# Swapping residues in a minibinder against a bacterial nucleotidyltransferase

Target, a bacterial nucleotidyltransferase: MASFNDIETIKLIAKQFAELVKSQMNIKSVYLYGSVVKGANTEDSDIDIAVIGDDFTDDPIADTFKLMKIRRKIDNRIEPHPFKSSEFNKTNPFVAEIITTGIKIM

Starting binder: NEAARKRERVFSFVRSIERSPLSLRLRFARHLSRSEARFLRSLRRAGPGAPGMSAEEAEDFLEILRDAYEEAERQQ

Backbone model:
Amino acid sequence: MASFNDIETIKLIAKQFAELVKSQMNIKSVYLYGSVVKGANTEDSDIDIAVIGDDFTDDPIADTFKLMKIRRKIDNRIEPHPFKSSEFNKTNPFVAEIITTGIKIM
Amino acid sequence: NEAARKRERVFSFVRSIERSPLSLRLRFARHLSRSEARFLRSLRRAGPGAPGMSAEEAEDFLEILRDAYEEAERQQ
Repeated sequence: MASFNDIETIKLIAKQFAELVKSQMNIKSVYLYGSVVKGANTEDSDIDIAVIGDDFTDDPIADTFKLMKIRRKIDNRIEPHPFKSSEFNKTNPFVAEIITTGIKIM
Repeated sequence: NEAARKRERVFSFVRSIERSPLSLRLRFARHLSRSEARFLRSLRRAGPGAPGMSAEEAEDFLEILRDAYEEAERQQ
């Protein structure tokens, strides 16, 4: 059986999610971040995934719900976080951490 | 007005889950992500009369809740 904590398996899950999102909306990039990339994850940990694209709106709750509907087809541990391309830069400390410590999936 | 009707559908569904057997309610909770569970708790605290989700948000969240409930039912 595949390990829940195996980073290579989690990267595959993230890629499956990213491909399904890409099929439904315009995205620029996808990053895996959080405890899973730091090796601190458990079987109960979220799989934090940042999705960057130009189709996201000024209603991040609605954008997040759209991503949650997609992740439920892949793996319910995925916690998606939408970003407009204009928001995804190092002037935001949270984004800076994702860029510097995360794994770019696409 | 449309948003209010859609929010009422969300709360009606939540109430039907709350009347379900304990084992099903526990399985339902396990099929929600951390953020979904947090948002649901926030909705319960605010209640149906408070300003809240847009019509689109309510529709999407109801779909999420229904999917989790269907998963919980399949595990009976």

All structures and binding outcomes here are computed predictions, and none was measured in an assay.

## Binder helices 3 and 4

The first candidate combined S33D, R34K, S35D and E36D around the start of binder helix 3. The starting design had no reliable placement on the target, so the old residues had no known partners. The candidate ranked worse. It also failed to settle on the target, leaving no contacts to explain the drop.

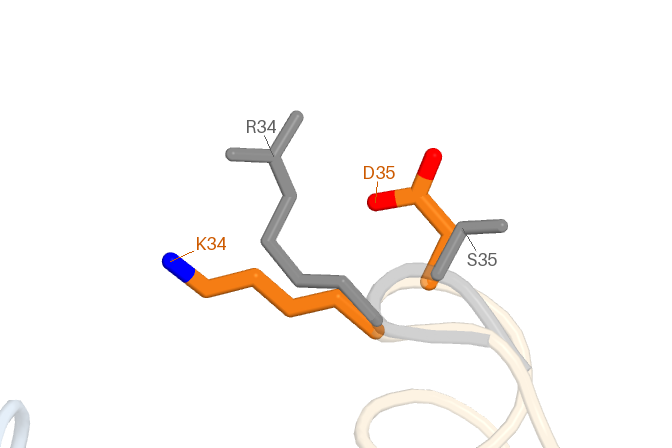
R34K and S35D, with the old binder overlaid on the new pose and no target residue near enough to draw; close-ups show old side chains in gray, new ones in orange and target residues in blue. Here and below, any dashes link polar atoms that lie close in one sampled model; the text counts only contacts that most of the models share.

E57N replaced a helix 4 glutamate, likewise without known partners, with a shorter, neutral amide. Predicted binding became far stronger, and this candidate became the incumbent, the design to beat. Asn57 hydrogen-bonded to target Asp59 and lay against target Ile61, Ala62 and Phe65. Glutamate would probably have been repelled by Asp59, whereas an amide can donate a hydrogen bond to it.

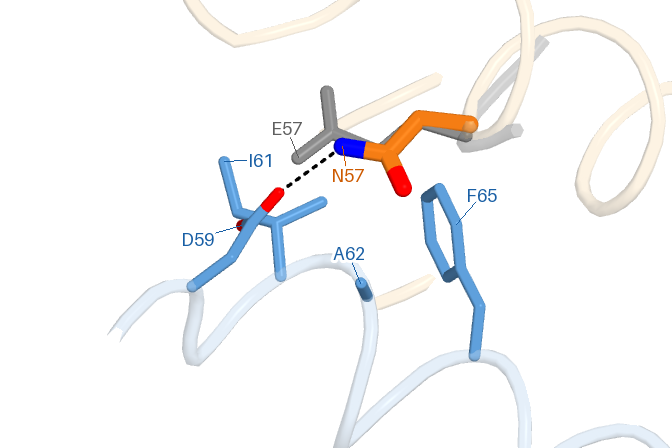
E57N with target Asp59, Ile61, Ala62 and Phe65.

## Binder helix 2 and the N-terminus

H31D changed a helix 2 histidine that made backbone hydrogen bonds with target Arg71 and Arg72. It ranked far worse. Asp31 kept only the bond to Arg72, and binder Ser33 lost its hydrogen bond to target Glu79. The new charge formed no salt bridge with either arginine, so in this setting little seemed to offset those losses.

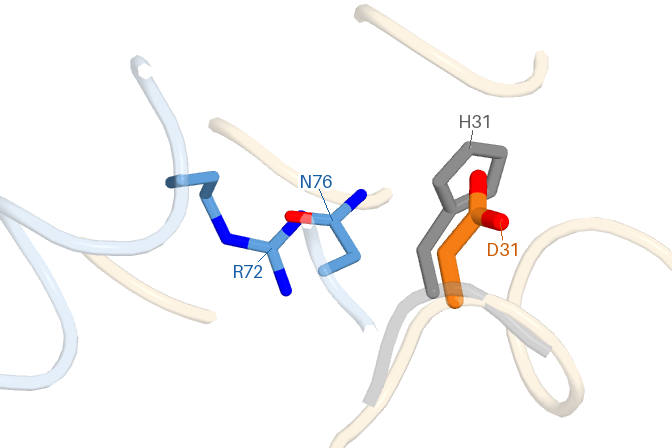
H31D with target Arg72 and Asn76.

N1D made the binder's first residue acidic; Asn1 had no consistent contact with the target. Predicted binding fell sharply. Asp1 found no partner either, while binder Ser33 came away from target Met68 and binder Arg34 from target Glu79. The contacts did not reveal how the swap caused this.

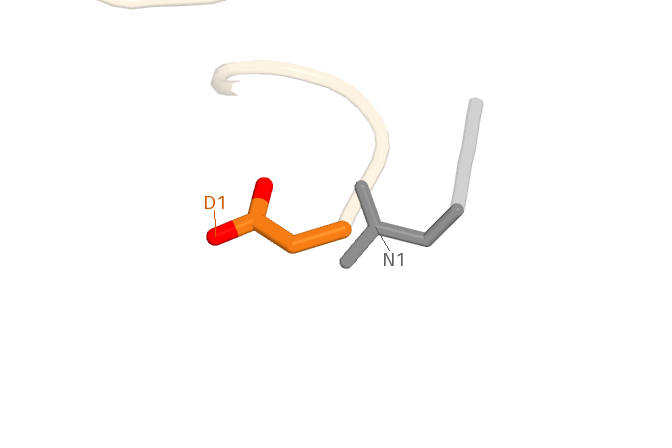
N1D, with no target residue close enough to draw.

## Binder helix 3 and the following loop and helix

The next candidate carried E36M, F39A, E63D and E71F. In helix 3, Glu36 had rested on target Met68 and formed a salt bridge with target Arg71, while Phe39 lay against target Ile61 and Phe65. In helix 4, Glu63 paired with target Lys69, and Glu71 grazed target Arg72. The candidate ranked far worse and had no dependable binding position. Losing both a charge pair and an aromatic ring could explain this, but no single swap could be blamed.

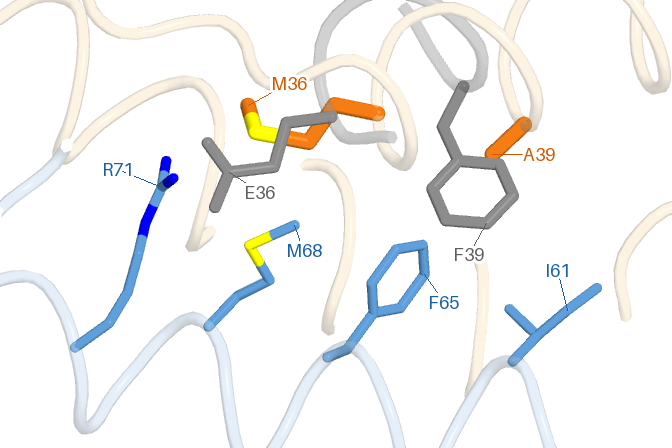
E36M and F39A with target Ile61, Phe65, Met68 and Arg71.

A50S added a hydroxyl to a loop residue with no lasting target contact. Predicted binding was much weaker, and the binder could no longer be placed with confidence. The contacts offered no explanation, although the loop's shape may have been affected.

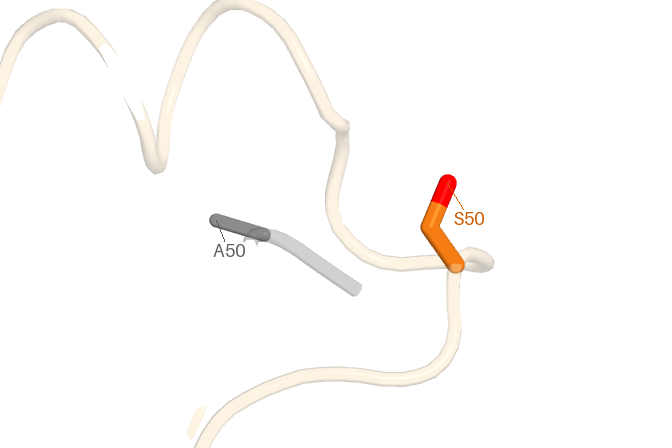
A50S, with the variant overlaid on the earlier design's pose and no target residue within drawing range.

F39Y, G52Q, F61Y and A68I came together. Binder Phe39 had covered target Ile61 and Phe65, and binder Phe61 also met Phe65. Gly52 in the loop only brushed target Ile61, as Ala68 in helix 4 did target Arg72. This candidate ranked far below the incumbent, with no trustworthy pose. All four swaps added bulk, and two brought hydroxyls to a nonpolar patch, so crowding or buried polar groups were possible causes.

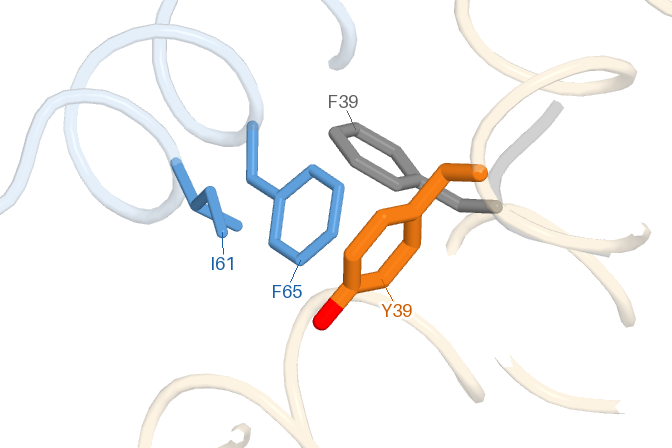
F39Y with target Ile61 and Phe65.

E36A trimmed the glutamate that touched target Met68 and paired with target Arg71. Alone, it made predicted binding far weaker. A defined pose was again lost. Glutamate probably did two jobs, packing with its carbon chain and attracting arginine with its carboxylate. Alanine is too short for the first and lacks the charge for the second.

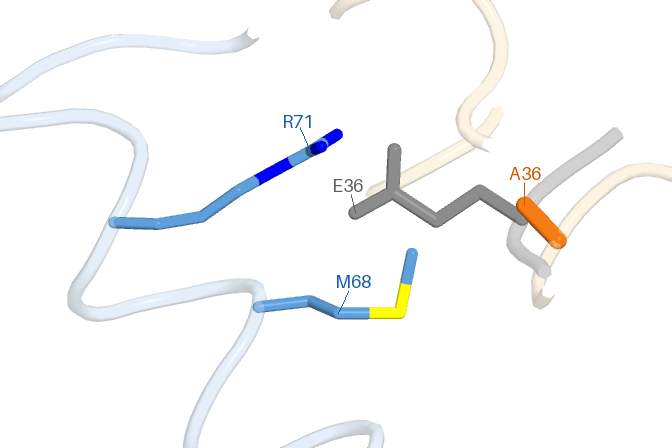
E36A with target Met68 and Arg71.

## Around target Arg72 and binder helix 3

Another candidate joined A4V, F11L, H31D and E71Q. Ala4 and Phe11 in helix 1 had no regular target partners, His31 made its backbone bonds with target Arg71 and Arg72, and Glu71 barely reached Arg72. The combination ranked far better and became the incumbent, with all four swaps carried forward.

Binder Gln71 now hydrogen-bonded to target Arg72 and Asn76, while Asp31 kept a backbone bond to target Arg71 and leaned on Asn76. Val4 and Leu11 remained off the interface. Binder Asp60 gained packing against target Lys69 as Glu63 lost it, and binder Asn57 left target Phe65. Glutamine can both donate and accept hydrogen bonds, which may have suited this polar site, but its contribution was not isolated. Since H31D alone had ranked far worse, its effect either depended on the other swaps or was outweighed by them.

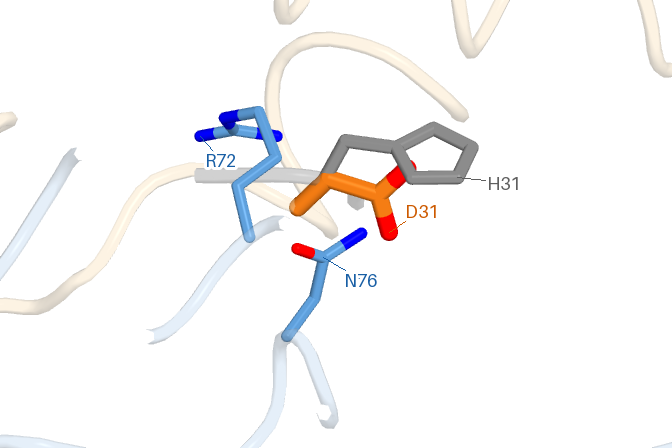
H31D with target Arg72 and Asn76.

S42G removed a helix 3 side chain that made no steady contact with the target. Predicted binding was stronger, and this candidate took over as the incumbent. Gly42 had no partner either, so the contacts left the gain unexplained.

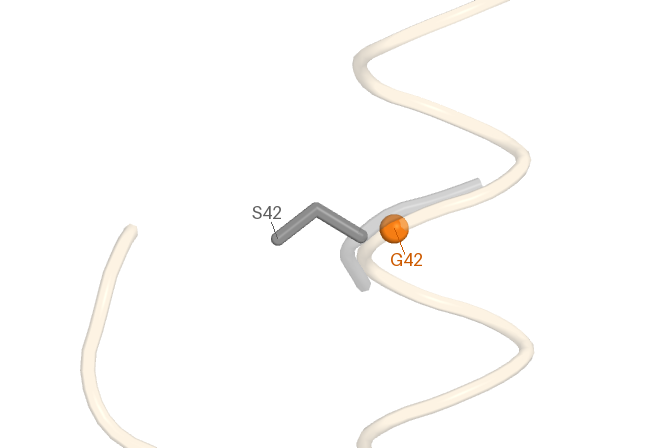
S42G, with no target residue near enough to show.

D31P replaced the aspartate that made a backbone bond with target Arg71 and touched target Asn76. It ranked much worse. Pro31 preserved the bond but not the Asn76 contact, and binder Gln71 stopped packing against target Arg72. Proline's rigid ring may have distorted helix 2 and disturbed the neighboring contacts.

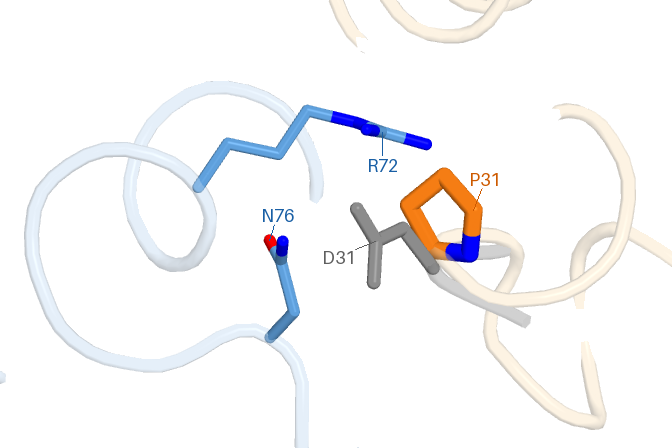
D31P with target Arg72 and Asn76.

## The amides of binder helix 4

N57Q lengthened the side chain that hydrogen-bonded to target Asp59 and rested on target Ile61. The result was far weaker predicted binding. Gln57 kept both interactions, and binder Ser33 even gained a hydrogen bond to target Glu79, so the contacts did not account for the drop. Because asparagine outranked both glutamate and glutamine, short length probably mattered here, beyond any effect of charge.

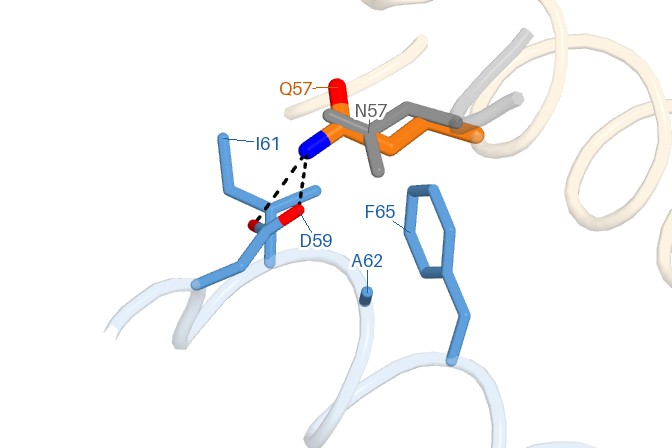
N57Q with target Asp59, Ile61, Ala62 and Phe65.

Q71H altered the glutamine that packed against target Arg72 and hydrogen-bonded to that residue, including its backbone, and to target Asn76. The candidate ranked far worse. His71 only skimmed Asn76, and binder Asp31 lost its own Asn76 contact, though binder Asn57 picked up target Ala62. The stiffer ring apparently could not reproduce the hydrogen bonds of a flexible amide.

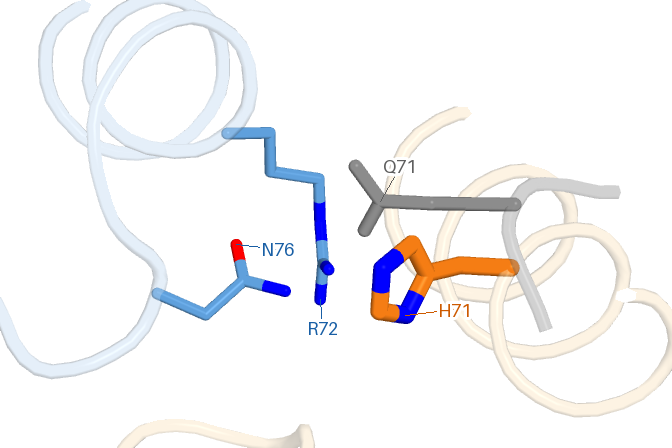
Q71H with target Arg72 and Asn76.

## Outlying binder positions and the face toward target Phe65

N1D was tried again on the current incumbent, where Asn1 still had no consistent partner. Predicted binding was essentially unchanged. Asp1 stayed off the interface, and no other contacts shifted. The earlier penalty therefore seemed to depend on the design in which the swap was made.

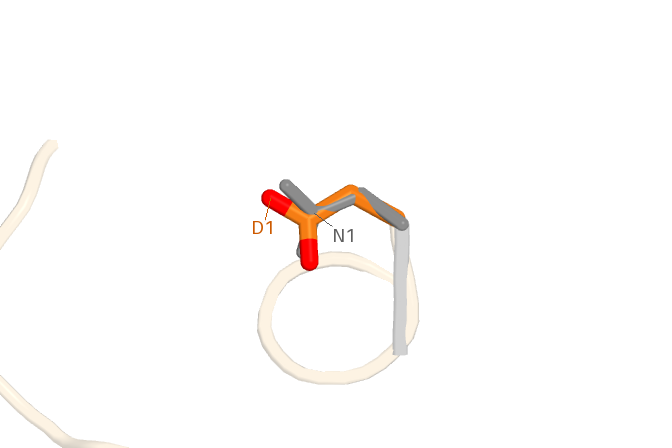
N1D, with no target residue within drawing range.

E8R reversed the charge of a helix 1 residue that had no stable target contact. It ranked about level with the incumbent and was not kept. Arg8 found no partner, while binder Asn57 gained contact with target Ala62 and binder Asp60 lost contact with target Phe65. Charge at this position seemed to matter little.

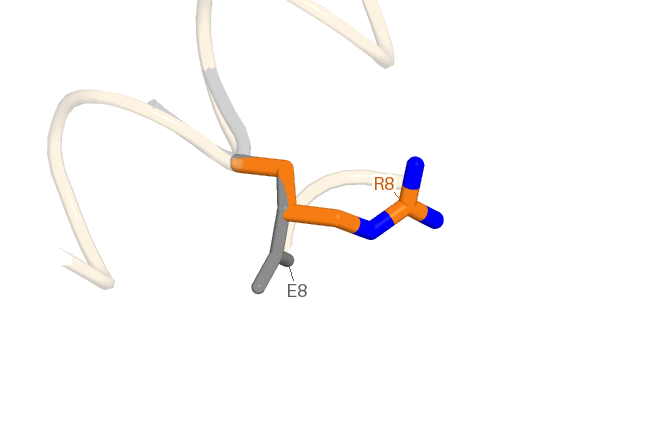
E8R, with no target residue close enough to show.

L32Y, F39L, D60W and E63D formed one candidate. Leu32 in a loop had lightly touched target Arg71 and Arg72, and Phe39 lay on target Ile61 and Phe65. Asp60 packed against target Phe65 and Lys69, and both it and Glu63 formed salt bridges with that lysine. Predicted binding weakened greatly. No reliable pose remained. Removing one of the lysine's acidic partners and shortening the other may have contributed, as may the loss of the Phe39 ring, but these effects could not be separated.

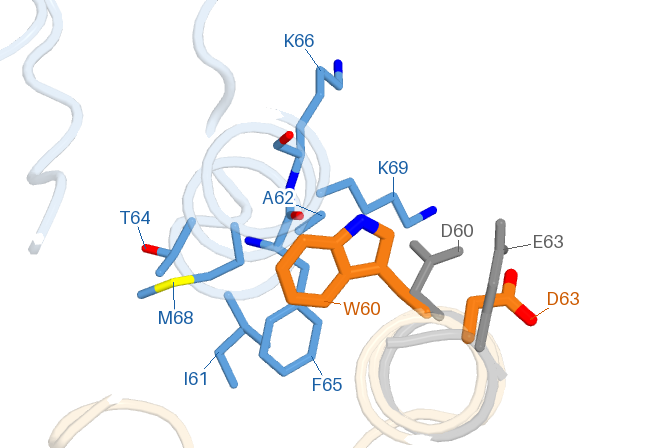
D60W and E63D, with the variant overlaid on the earlier design's pose, beside target Ile61, Ala62, Thr64, Phe65, Lys66, Met68 and Lys69.

## The complete interface

The best design was the S42G candidate, which also carried A4V, F11L, H31D, E57N and E71Q. It ranked far better than the start and had a confidently predicted interface.

Its sequence: NEAVRKRERVLSFVRSIERSPLSLRLRFARDLSRSEARFLRGLRRAGPGAPGMSAENAEDFLEILRDAYEQAERQQ

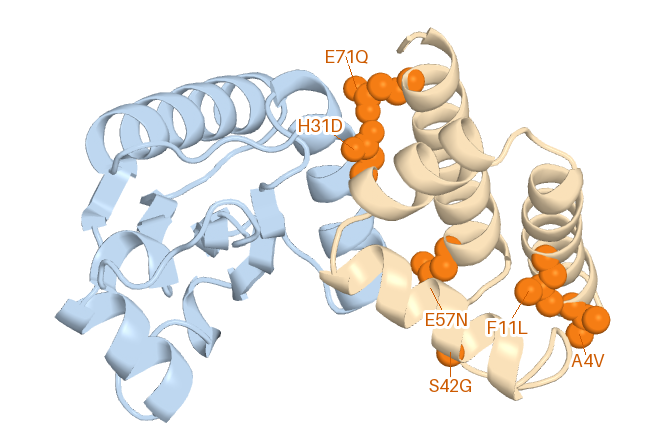
The whole final complex, with the target in pale blue, the binder in pale orange and side chains that differ from the start as orange spheres.

The predictions favored amides at two helix 4 positions: a short asparagine at binder position 57 facing target Asp59, and a glutamine at 71 reaching target Arg72 and Asn76. They also favored glutamate at binder position 36, lying on target Met68 and pairing with target Arg71 and Arg72. A single swap at each of these three positions greatly weakened predicted binding.

Other preferences rested on modelled contacts or grouped swaps and were less certain. Nonpolar binder residues Phe39, Met53, Phe61 and Ile64 surrounded target Phe65, with Phe39 also covering target Ile61. The acidic binder residues Asp60 and Glu63 paired with target Lys69. Binder Arg34 formed a salt bridge with target Asp46, and both it and Ser35 hydrogen-bonded to target Glu79.

Away from the interface, the predictions favored glycine at binder position 42 and alanine over serine at 50, for reasons the contacts did not show. They argued against glutamate or glutamine at 57, histidine at 71, alanine at 36 and proline at 31, and favored aspartate at 31 only together with its accompanying swaps.